The target was a HEAT repeat domain-containing protein from Paenibacillus, or possibly one domain of it. Its site was a mostly helical surface, with hydrophobic patches set among charged side chains.

Target sequence: MENGKYEEIQKYDKDFAIQELKLGDDKRIINALLGLALNEQDWMWVQDICIQFSNHSNYNVRGIAILCFGHLARIHGQLETEKVLPIVKKALNDTNDFVRGQANSALDDIQFFSK

Our starting minibinder, 71 residues long: EKEKLKKELEKLLKEAQKDPDSILRLIAKSEYRKIQELIEKGFLKEALKDLEEMKKNMEIKKKNKEEEKKQ

Modelled complex:
């Protein structure tokens, strides 16, 4: 019996997240990426999804994909840094300032948590 | 101190949740979880740095949205 605690909508559903990545608009894609990064145990699979979205034309989507590398490093203590660091470092020079901010944050998280 | 950072974070989240931009609200909630964890673990310099980045990102998104509406 769950109640009383602030369970901020923690109803994560993997199949729904995958569907939203394929069919959703930018907001739905962002929500799915965050849900996967915060809840999925298979960090390698989520990492590869975030790599795919890190080149998205919408700066909110690619910025959030970059932010999610930081979440994966924080939660799991590891990433395939040889694959991810070049992407994050490239994003430090993105044309969009939101993406550059997320790249800075993700790099800090990767360096602090994953090693 | 830890308590001061917690109060600042709560204030910032409340402000972010009033924004009509649903993407900004989702980002703020994700950052809130991260900063709260840093504070609880005692990483207060990192938490302060991230809290200031959260403020900056909210200001940037608000300004970009205002400029888009001028079109």
């Amino acid at each position: 019996m769950e109640n009383g605690k602030y369970e901020e909508i923690q109803k994560y559903d993997k199949d729904f997240a995958i569907q939203e990545l394929k069919l959703g608009d930018d907001k739905r894609i962002i929500n799915a990426l965050l849900g996967l990064a915060l809840n999925e145990q298979d960090w390698m699979w989520v990492q590869d999804i975030c790599i795919q979205f890190s080149n998205h034309s919408n700066y909110n989507v690619r910025g959030i994909a970059i932010l999610c590398f930081g979440h994966l490093a924080r939660i799991h203590g590891q990433l395939e840094t040889e694959k991810v660091l070049p992407i994050v470092k490239k994003a430090l020079n993105d044309t969009n300032d939101f993406v550059r901010g997320q790249a800075n944050s993700a790099l800090d998280d990767i360096q602090f948590f994953s090693k | 101190e830890k308590e001061k950072l917690k109060k600042e974070l709560e204030k910032l989240l409340k402000e972010a949740q009033k924004d009509p931009d649903s993407i900004l609200r989702l980002i703020a909630k994700s950052e809130y979880r991260k900063i709260q964890e840093l504070i609880e673990k005692g990483f207060l310099k990192e938490a302060l740095k991230d809290l200031e980045e959260m403020k900056k990102n909210m200001e940037i998104k608000k300004k970009n949205k205002e400029e888009e509406k001028k079109q």

None of these binders was made or assayed; every structure and outcome was computed. At the start, the binder's second helix ran from target K27 to R74 and F113, while its third reached from target F112 and the acidic D108 and D109 to N60. Each round was built on and compared with the best design so far, which we'll call the reference.

## Round 1: F43S and K61W

Our first variant carried F43S and K61W, and the predicted verdict was neutral for binding. Serine gave up most of the contact with target F112. Tryptophan exchanged a hydrogen bond to target N60 for packing against N60 and F98. A loss and a gain may have cancelled, and the reference stayed.

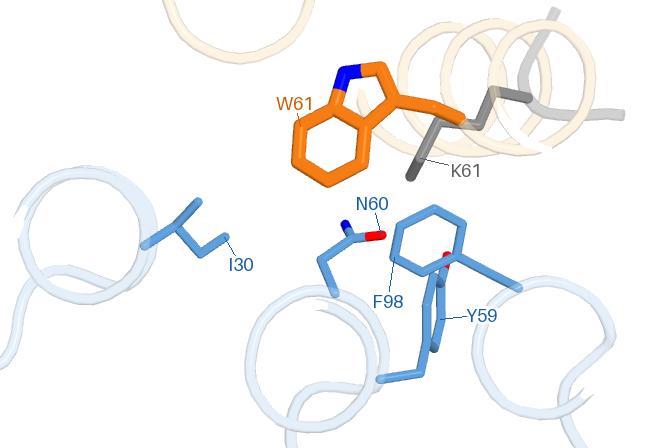
K61W beside target I30, Y59, N60 and F98, with the old side chain gray, the new one orange and target residues blue. In every panel, a dashed line is a polar contact in that particular model; a bond that most other predictions lack is treated as absent in the text.

## Round 2: Q17E

In mutant Q17E, predicted binding was preserved. Neither side chain made lasting contact with the target from this spot in the first helix, so the added charge probably had little to act on. It was not kept.

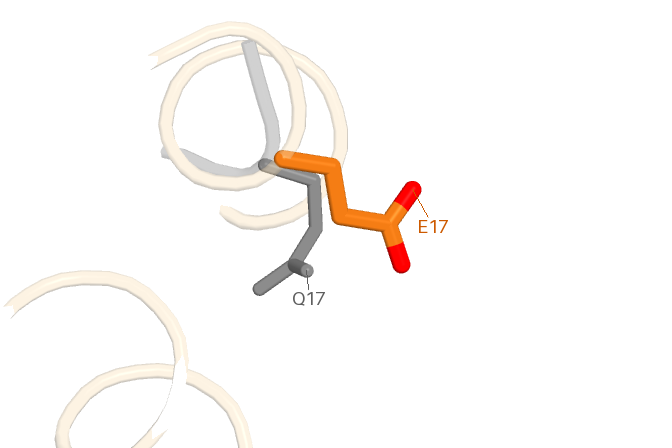
Q17E, with no target residue near enough to draw.

## Round 3: L26H and E68Q

The computed effect of L26H with E68Q on binding was negative. Binder L26 had rested against target K27 and N31, whereas E68 only grazed target Y59. The variant could not be placed reliably. A polar ring replacing leucine was the likelier cause, though neither substitution was tried alone.

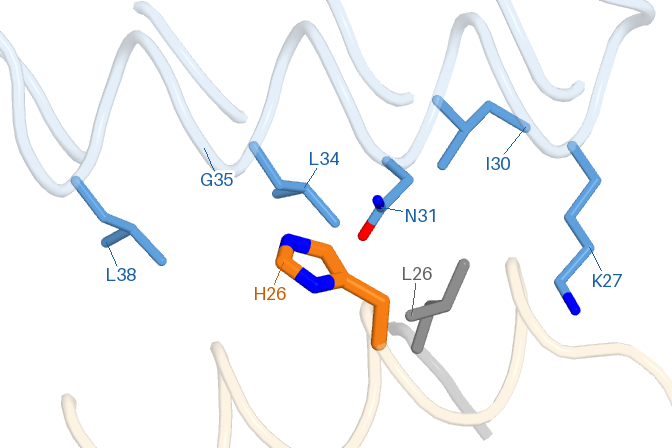
L26H, laid onto the earlier pose, with target K27, I30, N31, L34, G35 and L38.

## Round 4: L26Q and R33Q

There was reason to expect that L26Q with R33Q made binding neither stronger nor weaker. Binder Q26 only brushed the surface that leucine had covered, and position 33 still skimmed target L38. So position 26 could tolerate a polar residue, at least in this pairing. The reference stood.

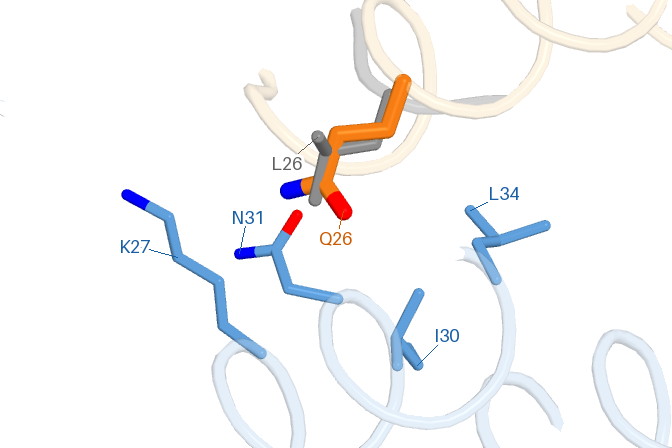
L26Q with target K27, I30, N31 and L34.

## Round 5: E37R

With E37R, the binder was predicted to hold the target less firmly. E37, in the binder's second helix, had formed a salt bridge with target R74. Reversing the charge presumably turned attraction into repulsion, although the variant's position was too uncertain to show it.

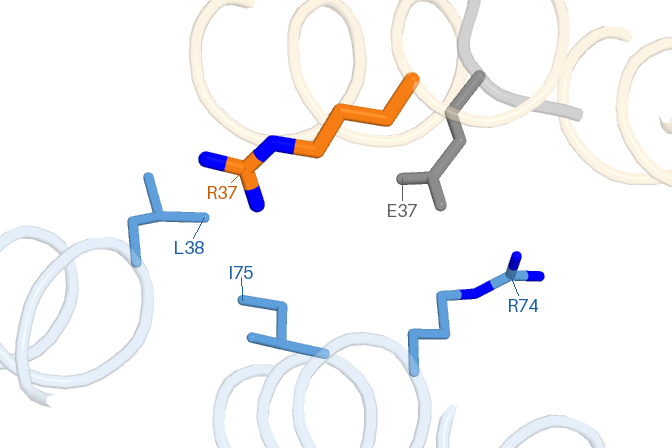
E37R with target L38, R74 and I75.

## Round 6: I23E and E31I

Next came I23E with E31I, computed to be neutral for binding. Binder E23 still lay against target K27 and I30, and now hydrogen-bonded to N60. Position 31 remained marginal, while binder R33 gained a salt bridge with target E8. Despite those new polar contacts, neither substitution went forward.

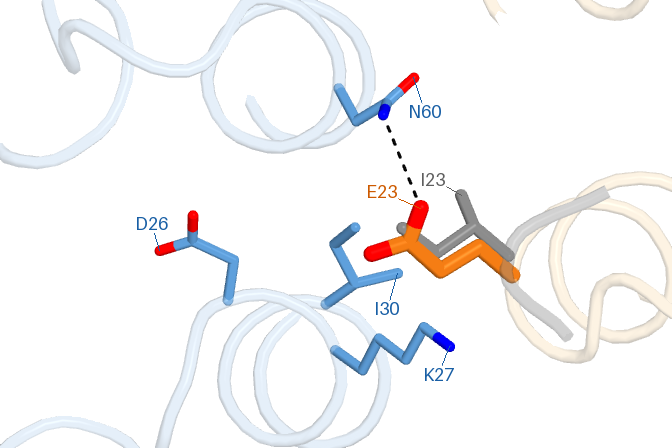
I23E with target D26, K27, I30 and N60.

## Round 7: L38R

In mutant L38R, predicted binding was diminished. Binder L38, on the second helix, had leaned on target F113, and with arginine no dependable arrangement emerged. That aromatic patch probably suited a compact hydrocarbon better than a positive charge, especially with target R74 nearby.

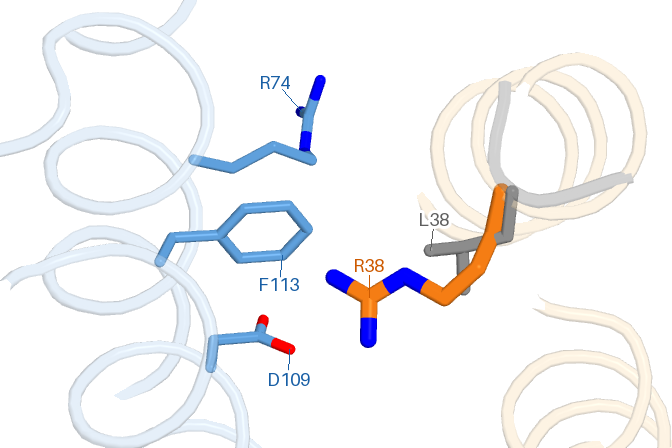
L38R, laid onto the earlier pose, with target R74, D109 and F113.

## Round 8: S30K and E37M

The modelled effect of S30K with E37M on binding was negative. Binder S30 had touched target L34 and hydrogen-bonded to H71, where lysine may have been too bulky. Methionine could not reproduce the salt bridge to target R74. Either could have been responsible, and the new contacts were unresolved.

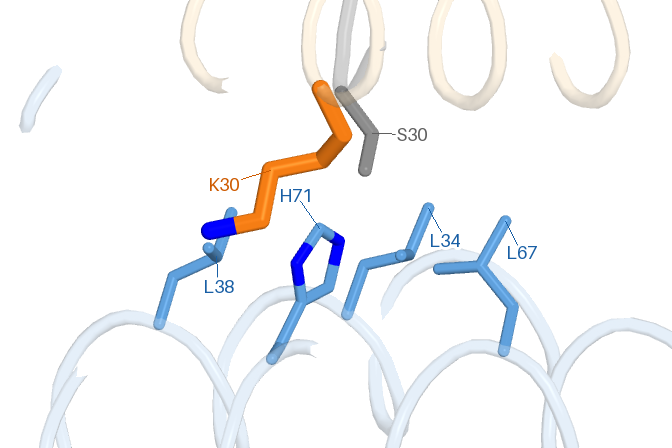
S30K, laid onto the earlier pose, with target L34, L38, L67 and H71.

## Round 9: D50R

There was reason to expect that D50R made binding weaker. D50, in the binder's third helix, sat close to target D109, so you might think reversing its charge would help. Yet the variant had no trustworthy placement, and the contacts did not explain why.

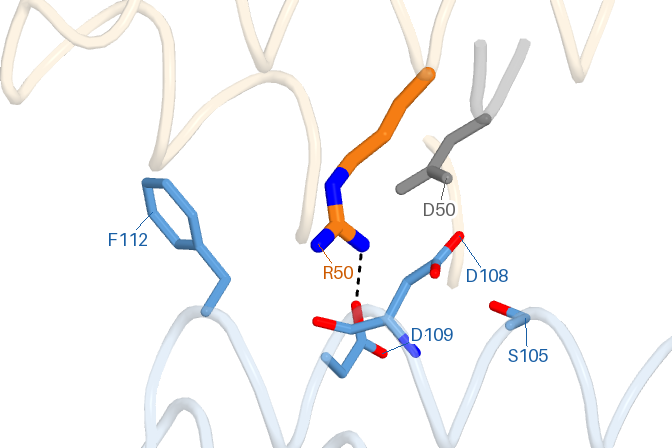
D50R with target S105, D108, D109 and F112.

## Round 10: I23Q and E31I

With I23Q and E31I, the modelled binder held the target less firmly, and its position became uncertain. Binder I23 had nestled against target K27, I30 and N60, while E31 was peripheral. Only glutamine in place of glutamate separated this variant from round 6. Perhaps a negative charge near target K27 could compensate for losing isoleucine, whereas a neutral amide could not.

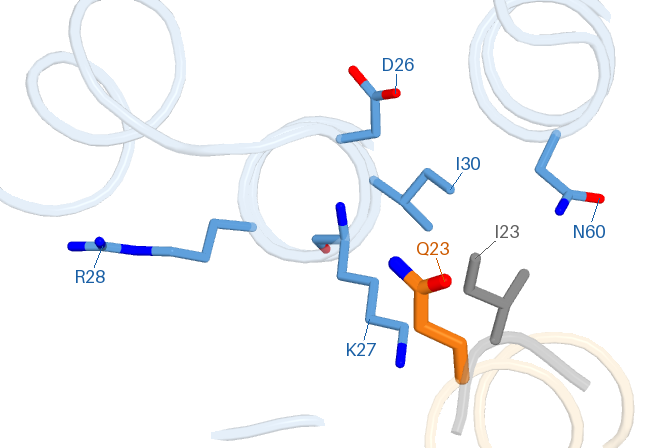
I23Q with target D26, K27, R28, I30 and N60.

## Round 11: R25F and K61Y

For R25F with K61Y, the predicted verdict was strongly stabilizing for binding. Binder R25 had lacked a steady partner, but F25 settled against Y6 in a target loop, as did binder L13 and K29. Binder Y61 traded lysine's hydrogen bond for packing against target N60 and F98.

Tryptophan had made similar contacts in round 1 without a net gain, which suggested that the cluster around target Y6 mattered more, though neither substitution was isolated. Both entered the new reference.

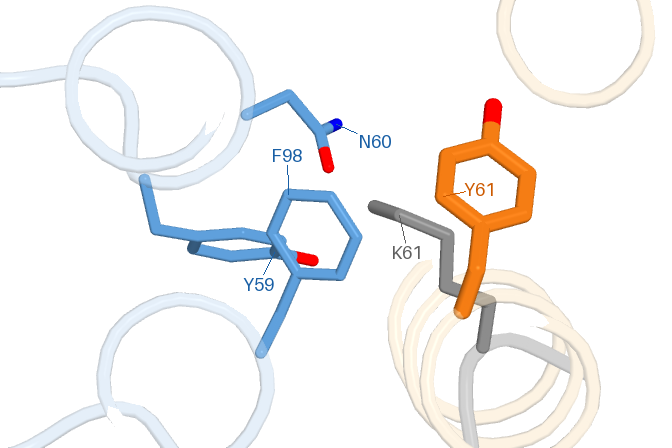
K61Y with target Y59, N60 and F98.

## Round 12: Y32I

In mutant Y32I, computed binding was diminished. Binder Y32 had only grazed target Y6, and isoleucine lost that touch. Binder L13 also left Y6, while K29 let go of target E7 and I9. The tyrosine may have been supporting its neighbours against the loop.

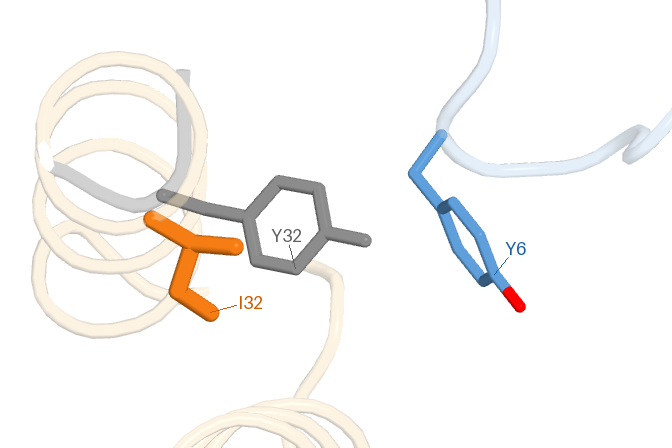
Y32I with target Y6.

## Round 13: E31P and E46D

The predicted effect of E31P with E46D on binding was strongly negative. Binder E31 had skimmed target L67 and H71, and E46 had rested on target F112. No reliable complex emerged. Proline, lacking a backbone amide hydrogen, plausibly disrupted the second helix, though shortening residue 46 may have contributed.

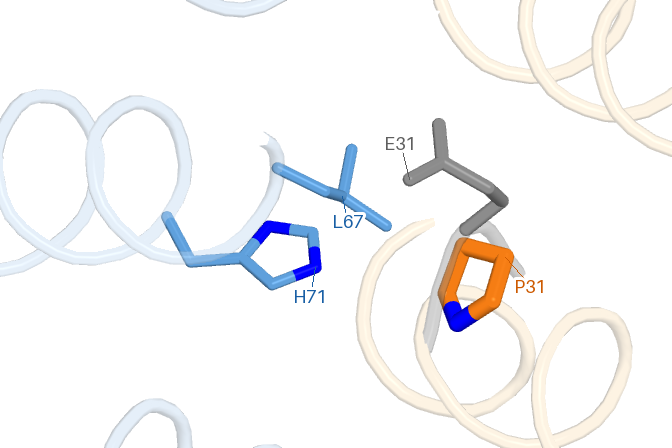
E31P with target L67 and H71.

## Round 14: E46R

There was reason to expect that E46R made binding stronger. From the third helix, arginine kept the contact with target F112, lay along D108, hydrogen-bonded to that residue's backbone and formed a salt bridge with D109. Its long stem and positive tip apparently suited an aromatic ring beside two acids. E46R joined the reference.

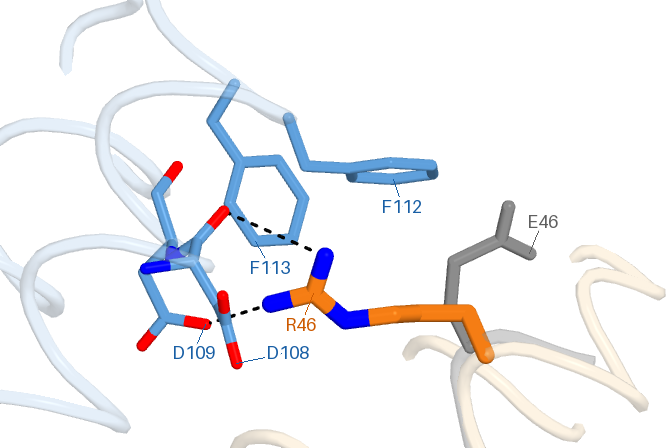
E46R with target D108, D109, F112 and F113.

## Round 15: F43L and N57Q

With F43L and N57Q, the binder was predicted to hold the target more firmly. Binder loop residue 43 lost an already faint contact with target F112. Residue 57 stayed against target G101 but moved its hydrogen bond from S105 to Q102. Glutamine's extra reach may have helped, but the credit belonged to the pair, and both were kept.

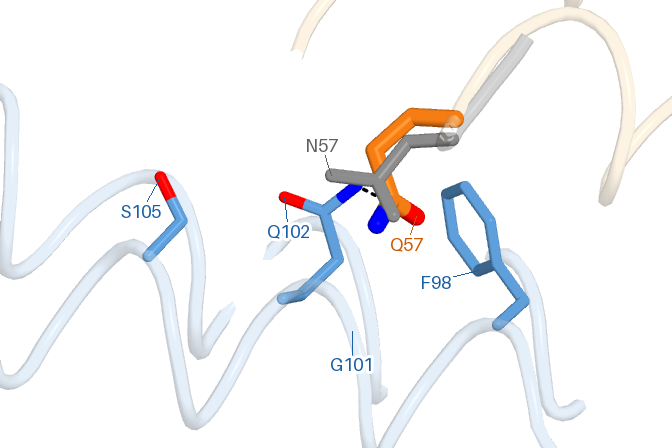
N57Q with target F98, G101, Q102 and S105.

## Round 16: K29A

For K29A, the computed verdict was destabilizing for binding. Lysine had stretched across target Y6 and I9 and hydrogen-bonded to the backbone of E7. Alanine retained only the I9 contact, suggesting that this loop called for length and a polar tip.

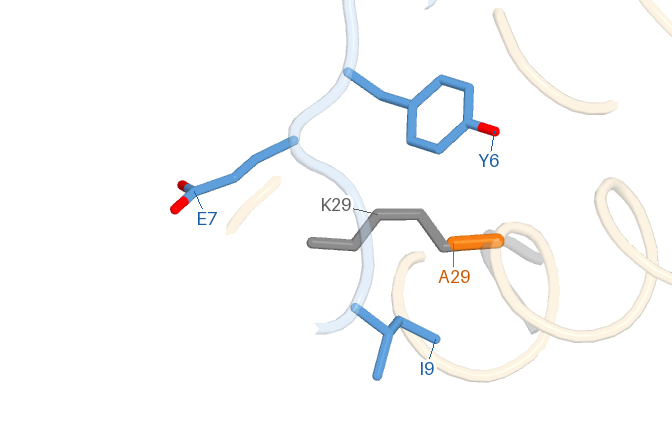
K29A with target Y6, E7 and I9.

## Round 17: L26V and K34R

In the mutant carrying L26V and K34R, predicted binding was greatly diminished. Valine still met target K27 and N31, and arginine kept the contact with target R74 and the bridge to D109 while adding H71. Elsewhere, binder R46 lost target F112, and Q57 lost target G101 and Q102. The third helix may have shifted, but the local contacts did not explain so large a drop.

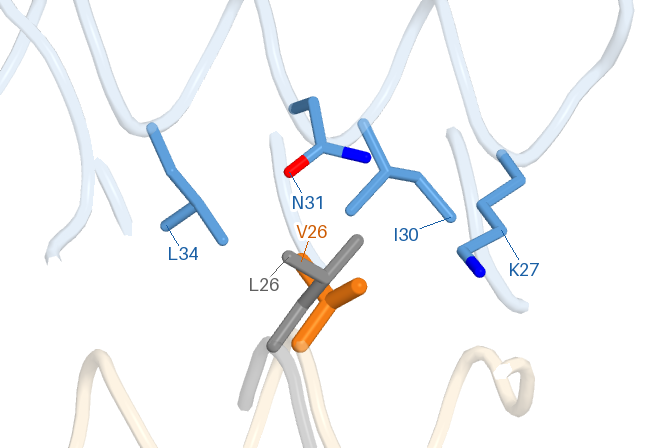
L26V with target K27, I30, N31 and L34.

## The resulting design

The best design came from round 15. It carried R25F, F43L, E46R, N57Q and K61Y, and was predicted to bind far better than the start, with a confidently modelled interface.

Final sequence: EKEKLKKELEKLLKEAQKDPDSILFLIAKSEYRKIQELIEKGLLKRALKDLEEMKKQMEIYKKNKEEEKKQ

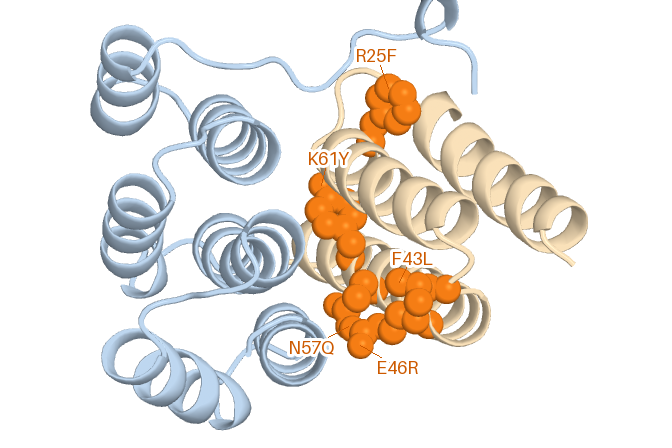
The final complex, with the target pale blue, the binder pale orange and side chains that differ from the start as orange spheres.

So what did this target want? At its Y6 loop, the predictions favored an aromatic binder residue at 25, introduced together with Y61, alongside the long K29 and a supporting Y32. Elsewhere on the binder's second helix, they favored keeping hydrophobic I23 and L26 near target K27, small S30 by target H71, acidic E37 facing target R74, and leucine at 38 against target F113. Binder positions 23 and 26 tolerated some polar replacements.

On the binder's third helix, they favored arginine at 46 for target D109 and F112. Glutamine at 57 for target Q102 and tyrosine at 61 for target N60 each belonged to a favorable pair.

The predictions argued against arginine at binder positions 37, 38 and 50, and against trimming K29 or Y32. Proline within the second helix and the L26V and K34R combination appeared in the variants that fell furthest behind their references. Overall, they favored covering the target's aromatic residues while keeping the existing salt bridges, and judging each added charge by its own surroundings.